The target was a bacterial methylated-DNA--protein-cysteine methyltransferase.

Target sequence: MRFYSYIASPLGRILLTSDGESLTGLYLEGQKYEPEPGAGWTRNDTLPLFTTTAAQLAEYFAGTRSSFELPLAPAGTPFQQRVWRRLLEIPYGARISYGDIAHEMGKPQAARAVGAAVGRNPLSIIVPCHRVVGSDGALTGYAGGLERKVALLELEDRHAPAGARRAQRASAARTGAPQPGPRRAAARRAGPR

Starting minibinder sequence: MFERLRRLFLAAFMGDEEALRKLREEAKRARDKPLFYRAFAEGVKEMRRELEREARRRGIAPR

Predicted complex (target, then binder):
């Protein structure tokens, strides 16, 4: 079963999609691979998942939310799923390169394939593909357009705690979500719980 | 400007397609992104309040 809603956002119209239990899509208007709702889709503007998503987006754009707490179920190949799971581990305000992801996956020559998977991300903003850049820091691609990528990165730069960029590769290595430990830890913190 | 944007966001959330179109154009021209982001946040709060009021009128309000 497929539910959808169109909502307003600071980056234009957003299409939200769901299977009824989990968010399966967030698409910026006109982005590459934005689907068109079909005859079997049910529009539901009051689905609690969608209004919760809108509320978390509002907090994100206000600079008071650095990660999303939503059930996610993006559809994709196993390779795409690996890439998207890695994206979820990129800290707020940090960036990594396509090559870094390829290297971590044991396929250092696969940066173009990684880029293709990043561009197929069905959950813009929430799965943070805007945080992936070229090895020299170049903003060379974003399914939602480079203007939107810049806006998201500037927002995060404005509100990020000091040191977030220093930790980007270390957090990549810590994809298992241990316990908050003791102490702190909202640390495991990206991705749904 | 803030109040105008806030009203546009609320209207768009409540199904006004012309408000949604106007907001898309405003986003392209926004020079004060924090103001625009705050208007979005207030629009979402108002939308949620409207949905809660509607639920209470129908007897399906949260407990």
């Amino acid at each position: 079963m497929r539910f959808y809603s169109y909502i307003a956002s600071p980056l234009g119209r957003i299409l939200l999609t769901s299977d009824g239990e989990s968010l399966t899509g967030l698409y910026l208007e006109g982005q590459k691979y934005e689907p068109e709702p079909g005859a079997g889709w049910t529009r539901n503007d009051t689905l609690p998942l969608f209004t919760t998503t809108a509320a978390q987006l509002a907090e994100y754009f206000a600079g008071t939310r650095s990660s999303f707490e939503l059930p996610l179920a993006p559809a994709g190949t196993p390779f795409q799923q690996r890439v998207w799971r890695r994206l979820l581990e990129i800290p707020y305000g940090a960036r990594i390169s396509y090559g870094d992801i390829a290297h971590e996956m044991g396929k250092p020559q696969a940066a173009r394939a990684v880029g293709a998977a990043v561009g197929r991300n069905p959950l813009s903003i929430i799965v943070p593909c805007h945080r992936v850049v070229g090895s020299d820091g170049a903003l060379t691609g974003y399914a939602g357009g480079l203007e939107r990528k810049v806006a998201l990165l500037e927002l995060e730069d404005r509100h990020a705690p000091a040191g977030a960029r220093r930790a980007q590769r270390a957090s990549a290595a810590r994809t298992g979500a241990p316990q908050p430990g003791p102490r702190r830890a909202a640390a495991r913190r990206a991705g749904p719980r | 400007m803030f109040e105008r944007l806030r009203r546009l966001f609320l209207a768009a959330f409540m199904g006004d397609e012309e408000a949604l179109r106007k907001l898309r154009e405003e986003a392209k021209r926004a020079r004060d992104k924090p103001l625009f982001y705050r208007a979005f946040a207030e629009g979402v709060k108002e939308m949620r309040r409207e949905l809660e009021r509607e639920a209470r009128r129908r007897g399906i309000a949260p407990r």

All structures and effects on binding described here were computed by a structure prediction model, and none was measured in a laboratory.

Step 1 made the edit F13L in the binder's first helix, where F13 had rested against I7 and A8 on a strand of the target. Computed binding went up sharply, and this variant became the parent sequence for further edits. L13 kept the contact with A8 but not I7, and binder L51 eased away from target T46. Since the gain came with less contact, the rigid ring may have been an awkward fit against the strand.

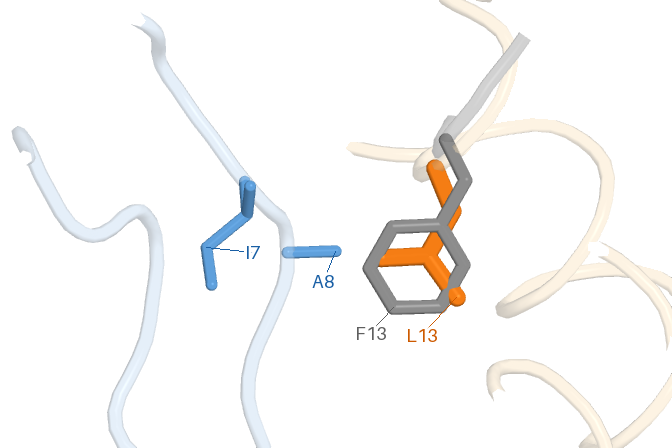
F13L beside target I7 and A8, with the old side chain in gray, the new one in orange and target residues in blue. These views use one predicted model apiece and draw its polar contacts as dashes; the text follows the consensus of the predictions, so the two can differ.

Step 2 changed the neighboring binder residue with A12E. The alanine had only grazed target A8. The edit was predicted to be strongly deleterious and was dropped. The model could no longer place the binder with confidence, perhaps because a long, charged side chain did not fit where a methyl group had sat close to the strand.

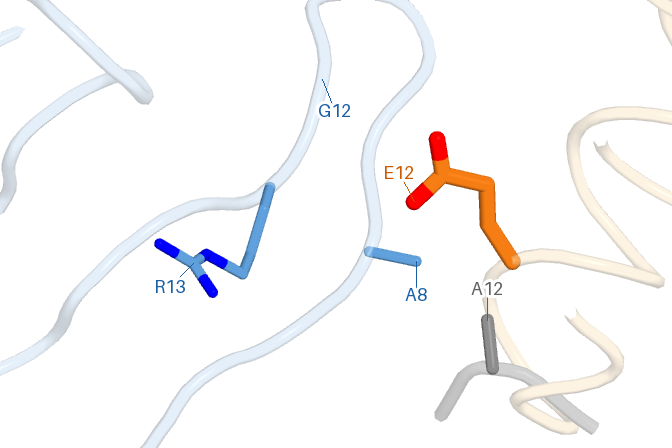
A12E, shown with target A8, G12 and R13.

In step 3, L13H replaced the binder leucine that lay against target A8. By the model, the variant was far less likely to bind, so L13 stayed. H13 still touched A8, and binder F40 gained a contact with it too, so lost contact did not explain the result. A rigid, polar ring may have suited this close approach to the strand poorly.

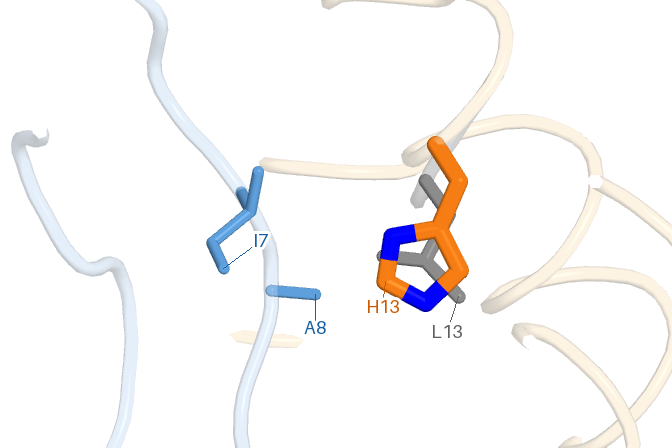
L13H next to target I7 and A8.

Step 4 tested F40L in the binder's third helix. F40 had spanned target S9 and P10 in a loop and L57, A58 and F61 in a helix. Computed binding fell steeply, and the parent sequence was kept. No reliable bound arrangement emerged. Leucine is hydrophobic but smaller, and it probably could not bridge the loop and helix as the broad, flat ring had.

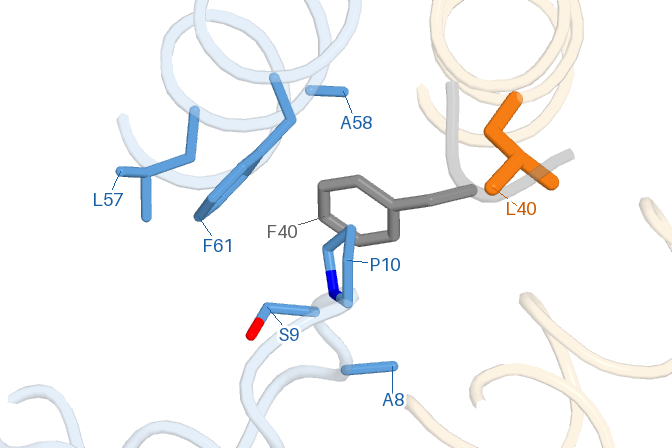
F40L among target A8, S9, P10, L57, A58 and F61.

Step 5 introduced Y37M one turn earlier in the same binder helix, where the tyrosine had leaned on target P10, F61 and L155. This edit was expected to hurt badly and was not retained. The binder's position became uncertain. Aromatic rings sit well against proline and phenylalanine, and a thin, flexible methionine likely offered too little of that surface.

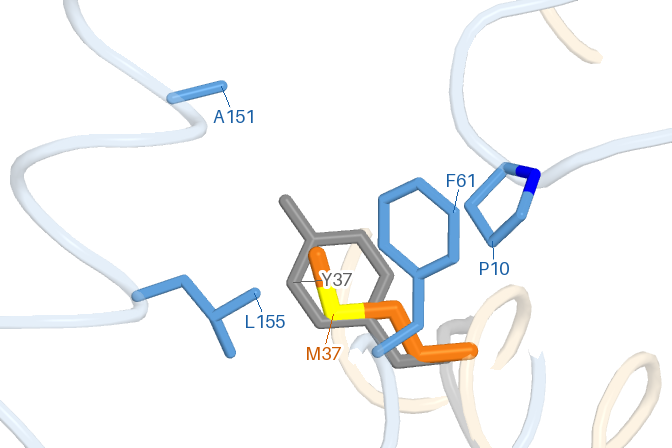
Y37M with target P10, F61, A151 and L155.

Step 6 was L51R, farther along the binder's third helix, where L51 had made only glancing contact with target T46 and T51. The edit was predicted to be beneficial and joined F13L in the parent sequence. R51 lay against T46 and formed a hydrogen bond to the backbone of target D45. Its length and hydrogen-donating tip plausibly let it engage a polar loop that leucine had hardly reached.

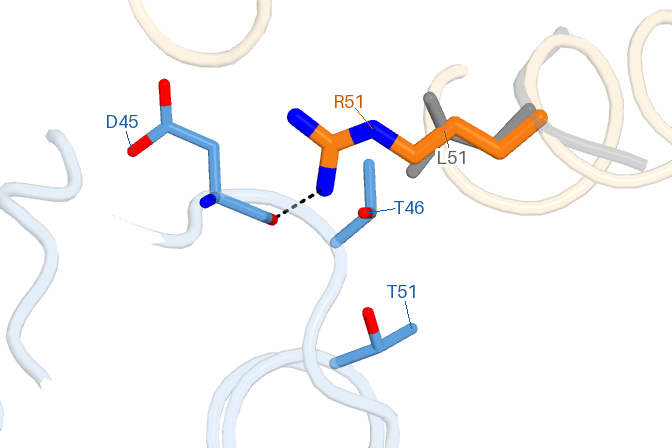
L51R near target D45, T46 and T51.

Step 7 reversed a charge in the binder's second helix with E25R. E25 had made no consistent contact with the target. Computed binding stayed about level, and the edit was not carried forward. R25 found no lasting partner either. Binder R24 no longer sat near the like-charged target R13, but any relief of repulsion was apparently too small to matter.

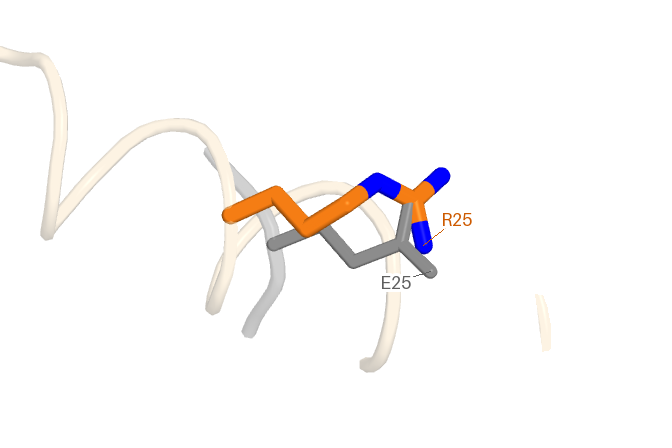
E25R on the binder, with no target residue near enough to draw.

In step 8, L5I altered a residue of the binder's first helix that had no regular contact with the target. The swap was predicted to be neutral, leaving the parent sequence as it was. I5 also stayed out of the interface, so exchanging one hydrophobic isomer for another presumably changed little that the target met.

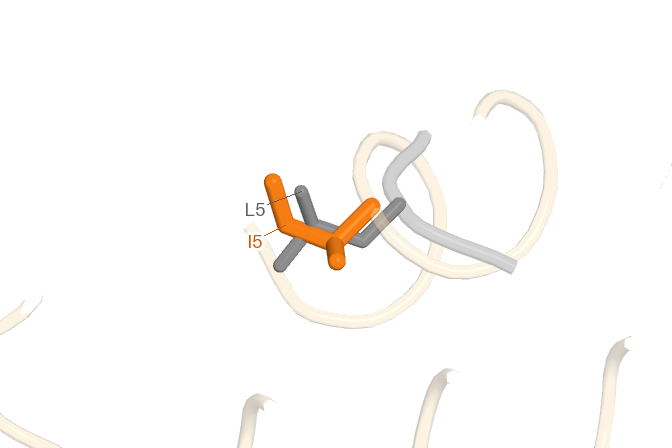
L5I on the binder, with no target residue within drawing range.

Step 9 tried F40Q, replacing the binder ring that sat among target S9, P10, L57, A58 and F61. The model made this variant much less likely to bind, and it was set aside. The binder adopted a different pose, in which Q40 had no stable contact with the target. A polar amide was probably a poor match for this largely nonpolar patch, where burial would cost it hydrogen bonds to water.

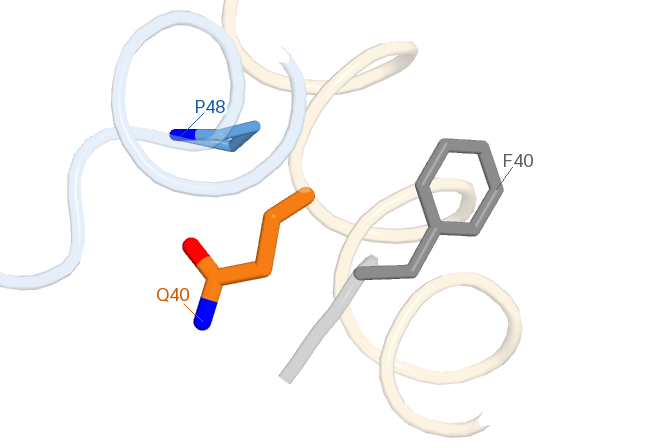
F40Q with target P48, the old binder laid onto the new pose.

Step 10 made the edit L13V at the binder leucine facing target A8. Computed binding dropped a long way, and leucine was retained. V13 still touched A8, so the contacts alone gave no explanation. Valine branches right beside the backbone and is less comfortable in a helix, and that inflexible bulk may have disturbed how the first helix met the strand.

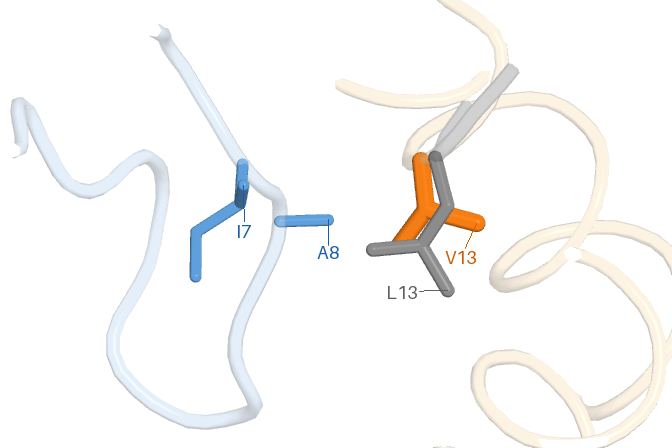
L13V alongside target I7 and A8.

Step 11 placed L20D in the binder's second helix, where the leucine had lain against target R13. The edit was expected to hurt and was discarded. D20 formed no salt bridge with R13 and instead sat near the negatively charged target E29. The likely cost was a nonpolar contact traded for repulsion between two acids.

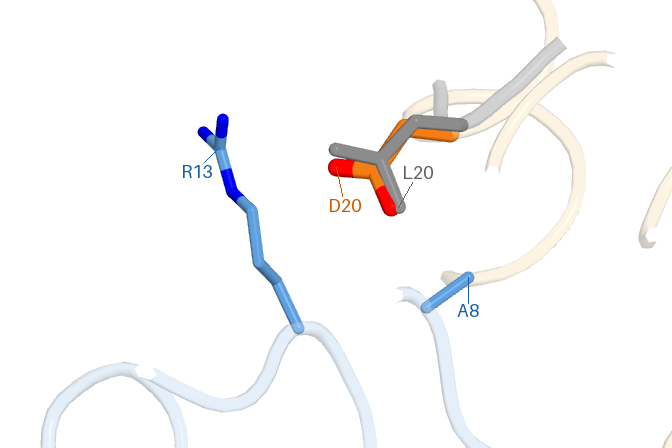
L20D, shown with target A8 and R13.

In step 12, F40Y added a hydroxyl to the binder ring that contacted target S9, P10, L57, A58 and F61. Computed binding went down, though less than with leucine or glutamine, and F40 remained. Y40 formed a hydrogen bond to the backbone of target A8 and kept the other contacts except L57. The ring apparently preserved much of the fit, while the hydroxyl may have kept it from settling fully, at a cost the new bond did not repay.

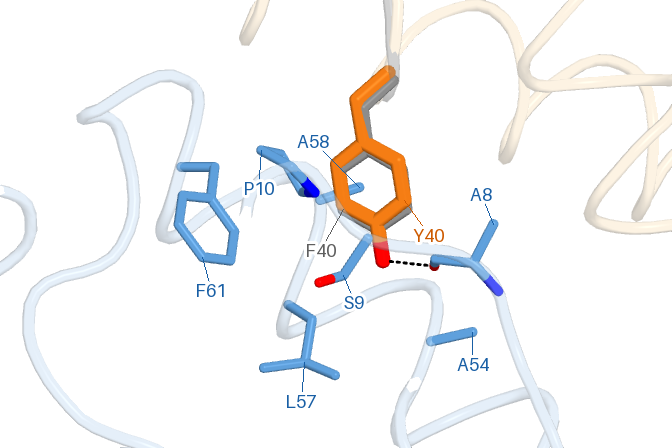
F40Y among target A8, S9, P10, A54, L57, A58 and F61.

Step 13 tested R48I in the binder's third helix, where the arginine had rested on target T51 and A55. By the model, the variant was more likely to bind, and it became the parent sequence, now carrying F13L, L51R and R48I. I48 touched the same residues, so the gain did not come from a new partner. A compact hydrophobic side chain probably suited the methyl groups of threonine and alanine better than a flexible, charged one.

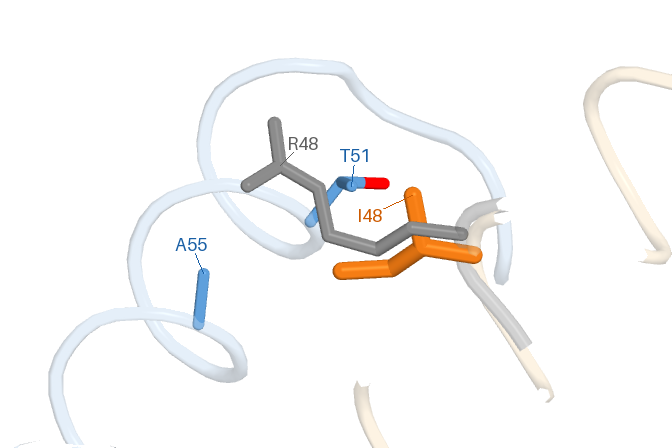
R48I facing target T51 and A55.

Step 14 was R24K in the binder's second helix. R24 had formed a salt bridge with target E29 while lying close to the positive target R13. The edit was predicted to make little difference and was not adopted. K24 kept the salt bridge without the close approach to R13, which suggested that either positive side chain could serve here.

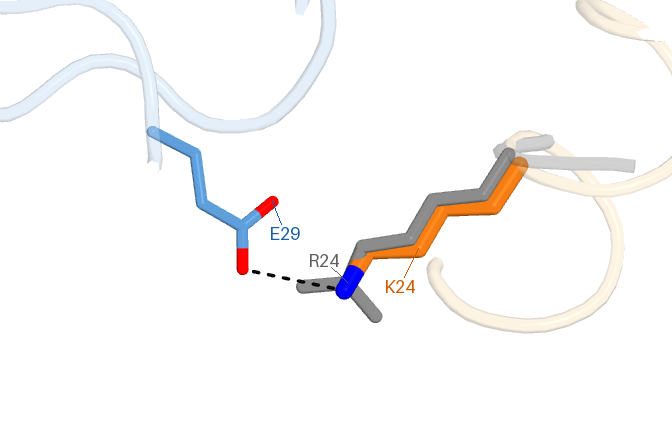
R24K beside target E29.

Step 15 applied E25R to the updated parent sequence, in which binder E25 still had no persistent target contact. Once again the edit was expected neither to help nor to hurt, and E25 was kept. R25 did not engage the target, consistent with a position whose charge mattered little to the interface.

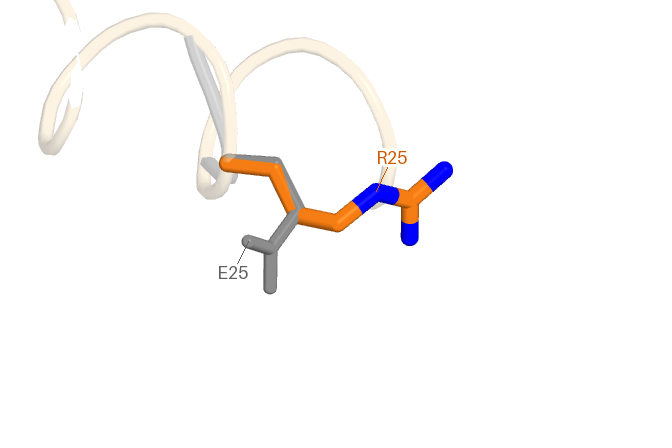
E25R on the binder, with no target residue close enough to be shown.

Step 16 introduced I48Q where the binder isoleucine had covered target T51 and A55. This was predicted to be deleterious, so I48 stayed. Q48 still touched T51 and made a hydrogen bond to its backbone, but it lost A55. Together with the arginine result, this suggested that nonpolar coverage of the target helix was worth more here than a polar group.

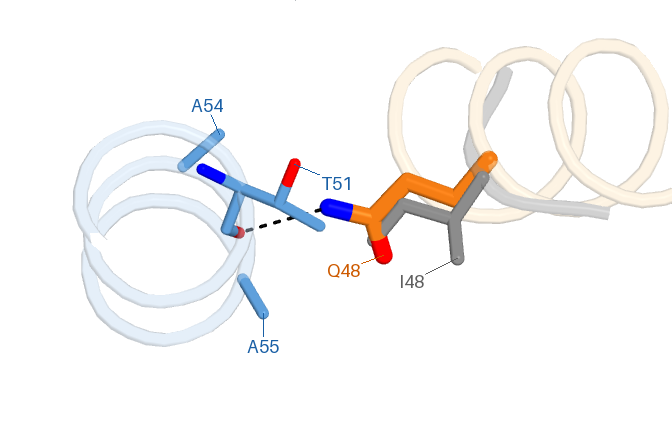
I48Q with target T51, A54 and A55.

In step 17, F40N replaced the binder phenylalanine, which in this parent sequence touched target A8 as well as S9, P10, L57, A58 and F61. Computed binding went down drastically, and the edit was rejected. The model found no dependable placement for the binder. Asparagine is both short and polar, so it likely supplied neither the reach nor the hydrophobic face of the ring.

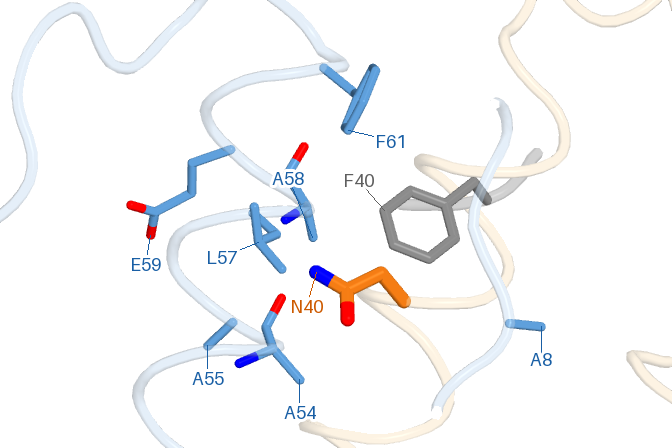
F40N laid onto the earlier design's pose, with target A8, A54, A55, L57, A58, E59 and F61.

Step 18 made the edit L13G, removing a binder side chain that now contacted both I7 and A8 of the target. The edit was predicted to be roughly neutral, and the parent sequence kept L13. G13 only brushed A8, but binder F9 gained contact with A8, binder M47 reached I7, and binder E17 formed a salt bridge with target R13. Meanwhile, binder L20 lost A8, and binder R51 lost its contacts with target D45 and T46. The binder seemed to have resettled with gains and losses in balance, implying that an ill-fitting side chain at position 13 cost more than having none.

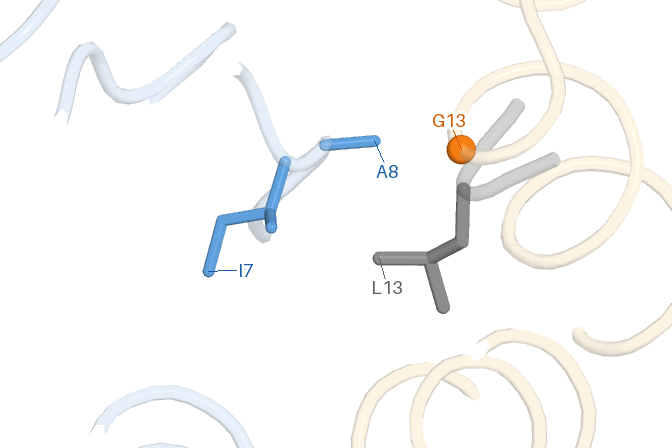
L13G next to target I7 and A8.

The best design overall was the one from step 13, carrying F13L, R48I and L51R. By the model it was far more likely to bind than the starting sequence, and its interface was predicted with confidence.

Final sequence: MFERLRRLFLAALMGDEEALRKLREEAKRARDKPLFYRAFAEGVKEMIREREREARRRGIAPR

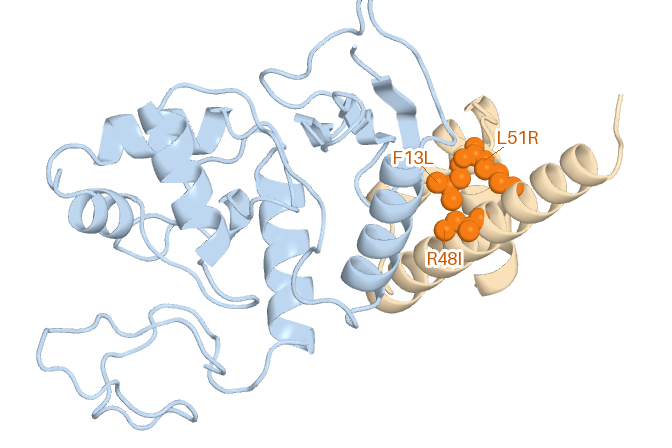
The whole final complex, with the target in pale blue, the binder in pale orange and the side chains changed by F13L, R48I and L51R as orange spheres.

For this target, the predictions favored an interface built around two aromatic residues on the binder's third helix. F40 bridged the target's A8 to P10 segment and the helix bearing L57, A58 and F61, while Y37 covered target P10, F61 and L155. Farther along, they favored a hydrophobic isoleucine at binder position 48 against target T51 and A55, and an arginine at binder position 51 that could reach the backbone of target D45. Facing the target strand, leucine suited binder position 13, with glycine tolerated, and a small alanine suited position 12. Binder position 20 did better with leucine than aspartate, and position 24 paired with target E29 as either arginine or lysine. The edits tried at binder positions 5 and 25 mattered little.

The predictions disfavored nonaromatic replacements at binder positions 37 and 40, rings or valine at 13, acids at 12 and 20, and polar or charged side chains at 48. They also disfavored gaining a hydrogen bond at the expense of nonpolar contact, as with binder Y40 and Q48. An added hydrogen bond came with better computed binding only at the edge of the site, where the old side chain had little contact to lose.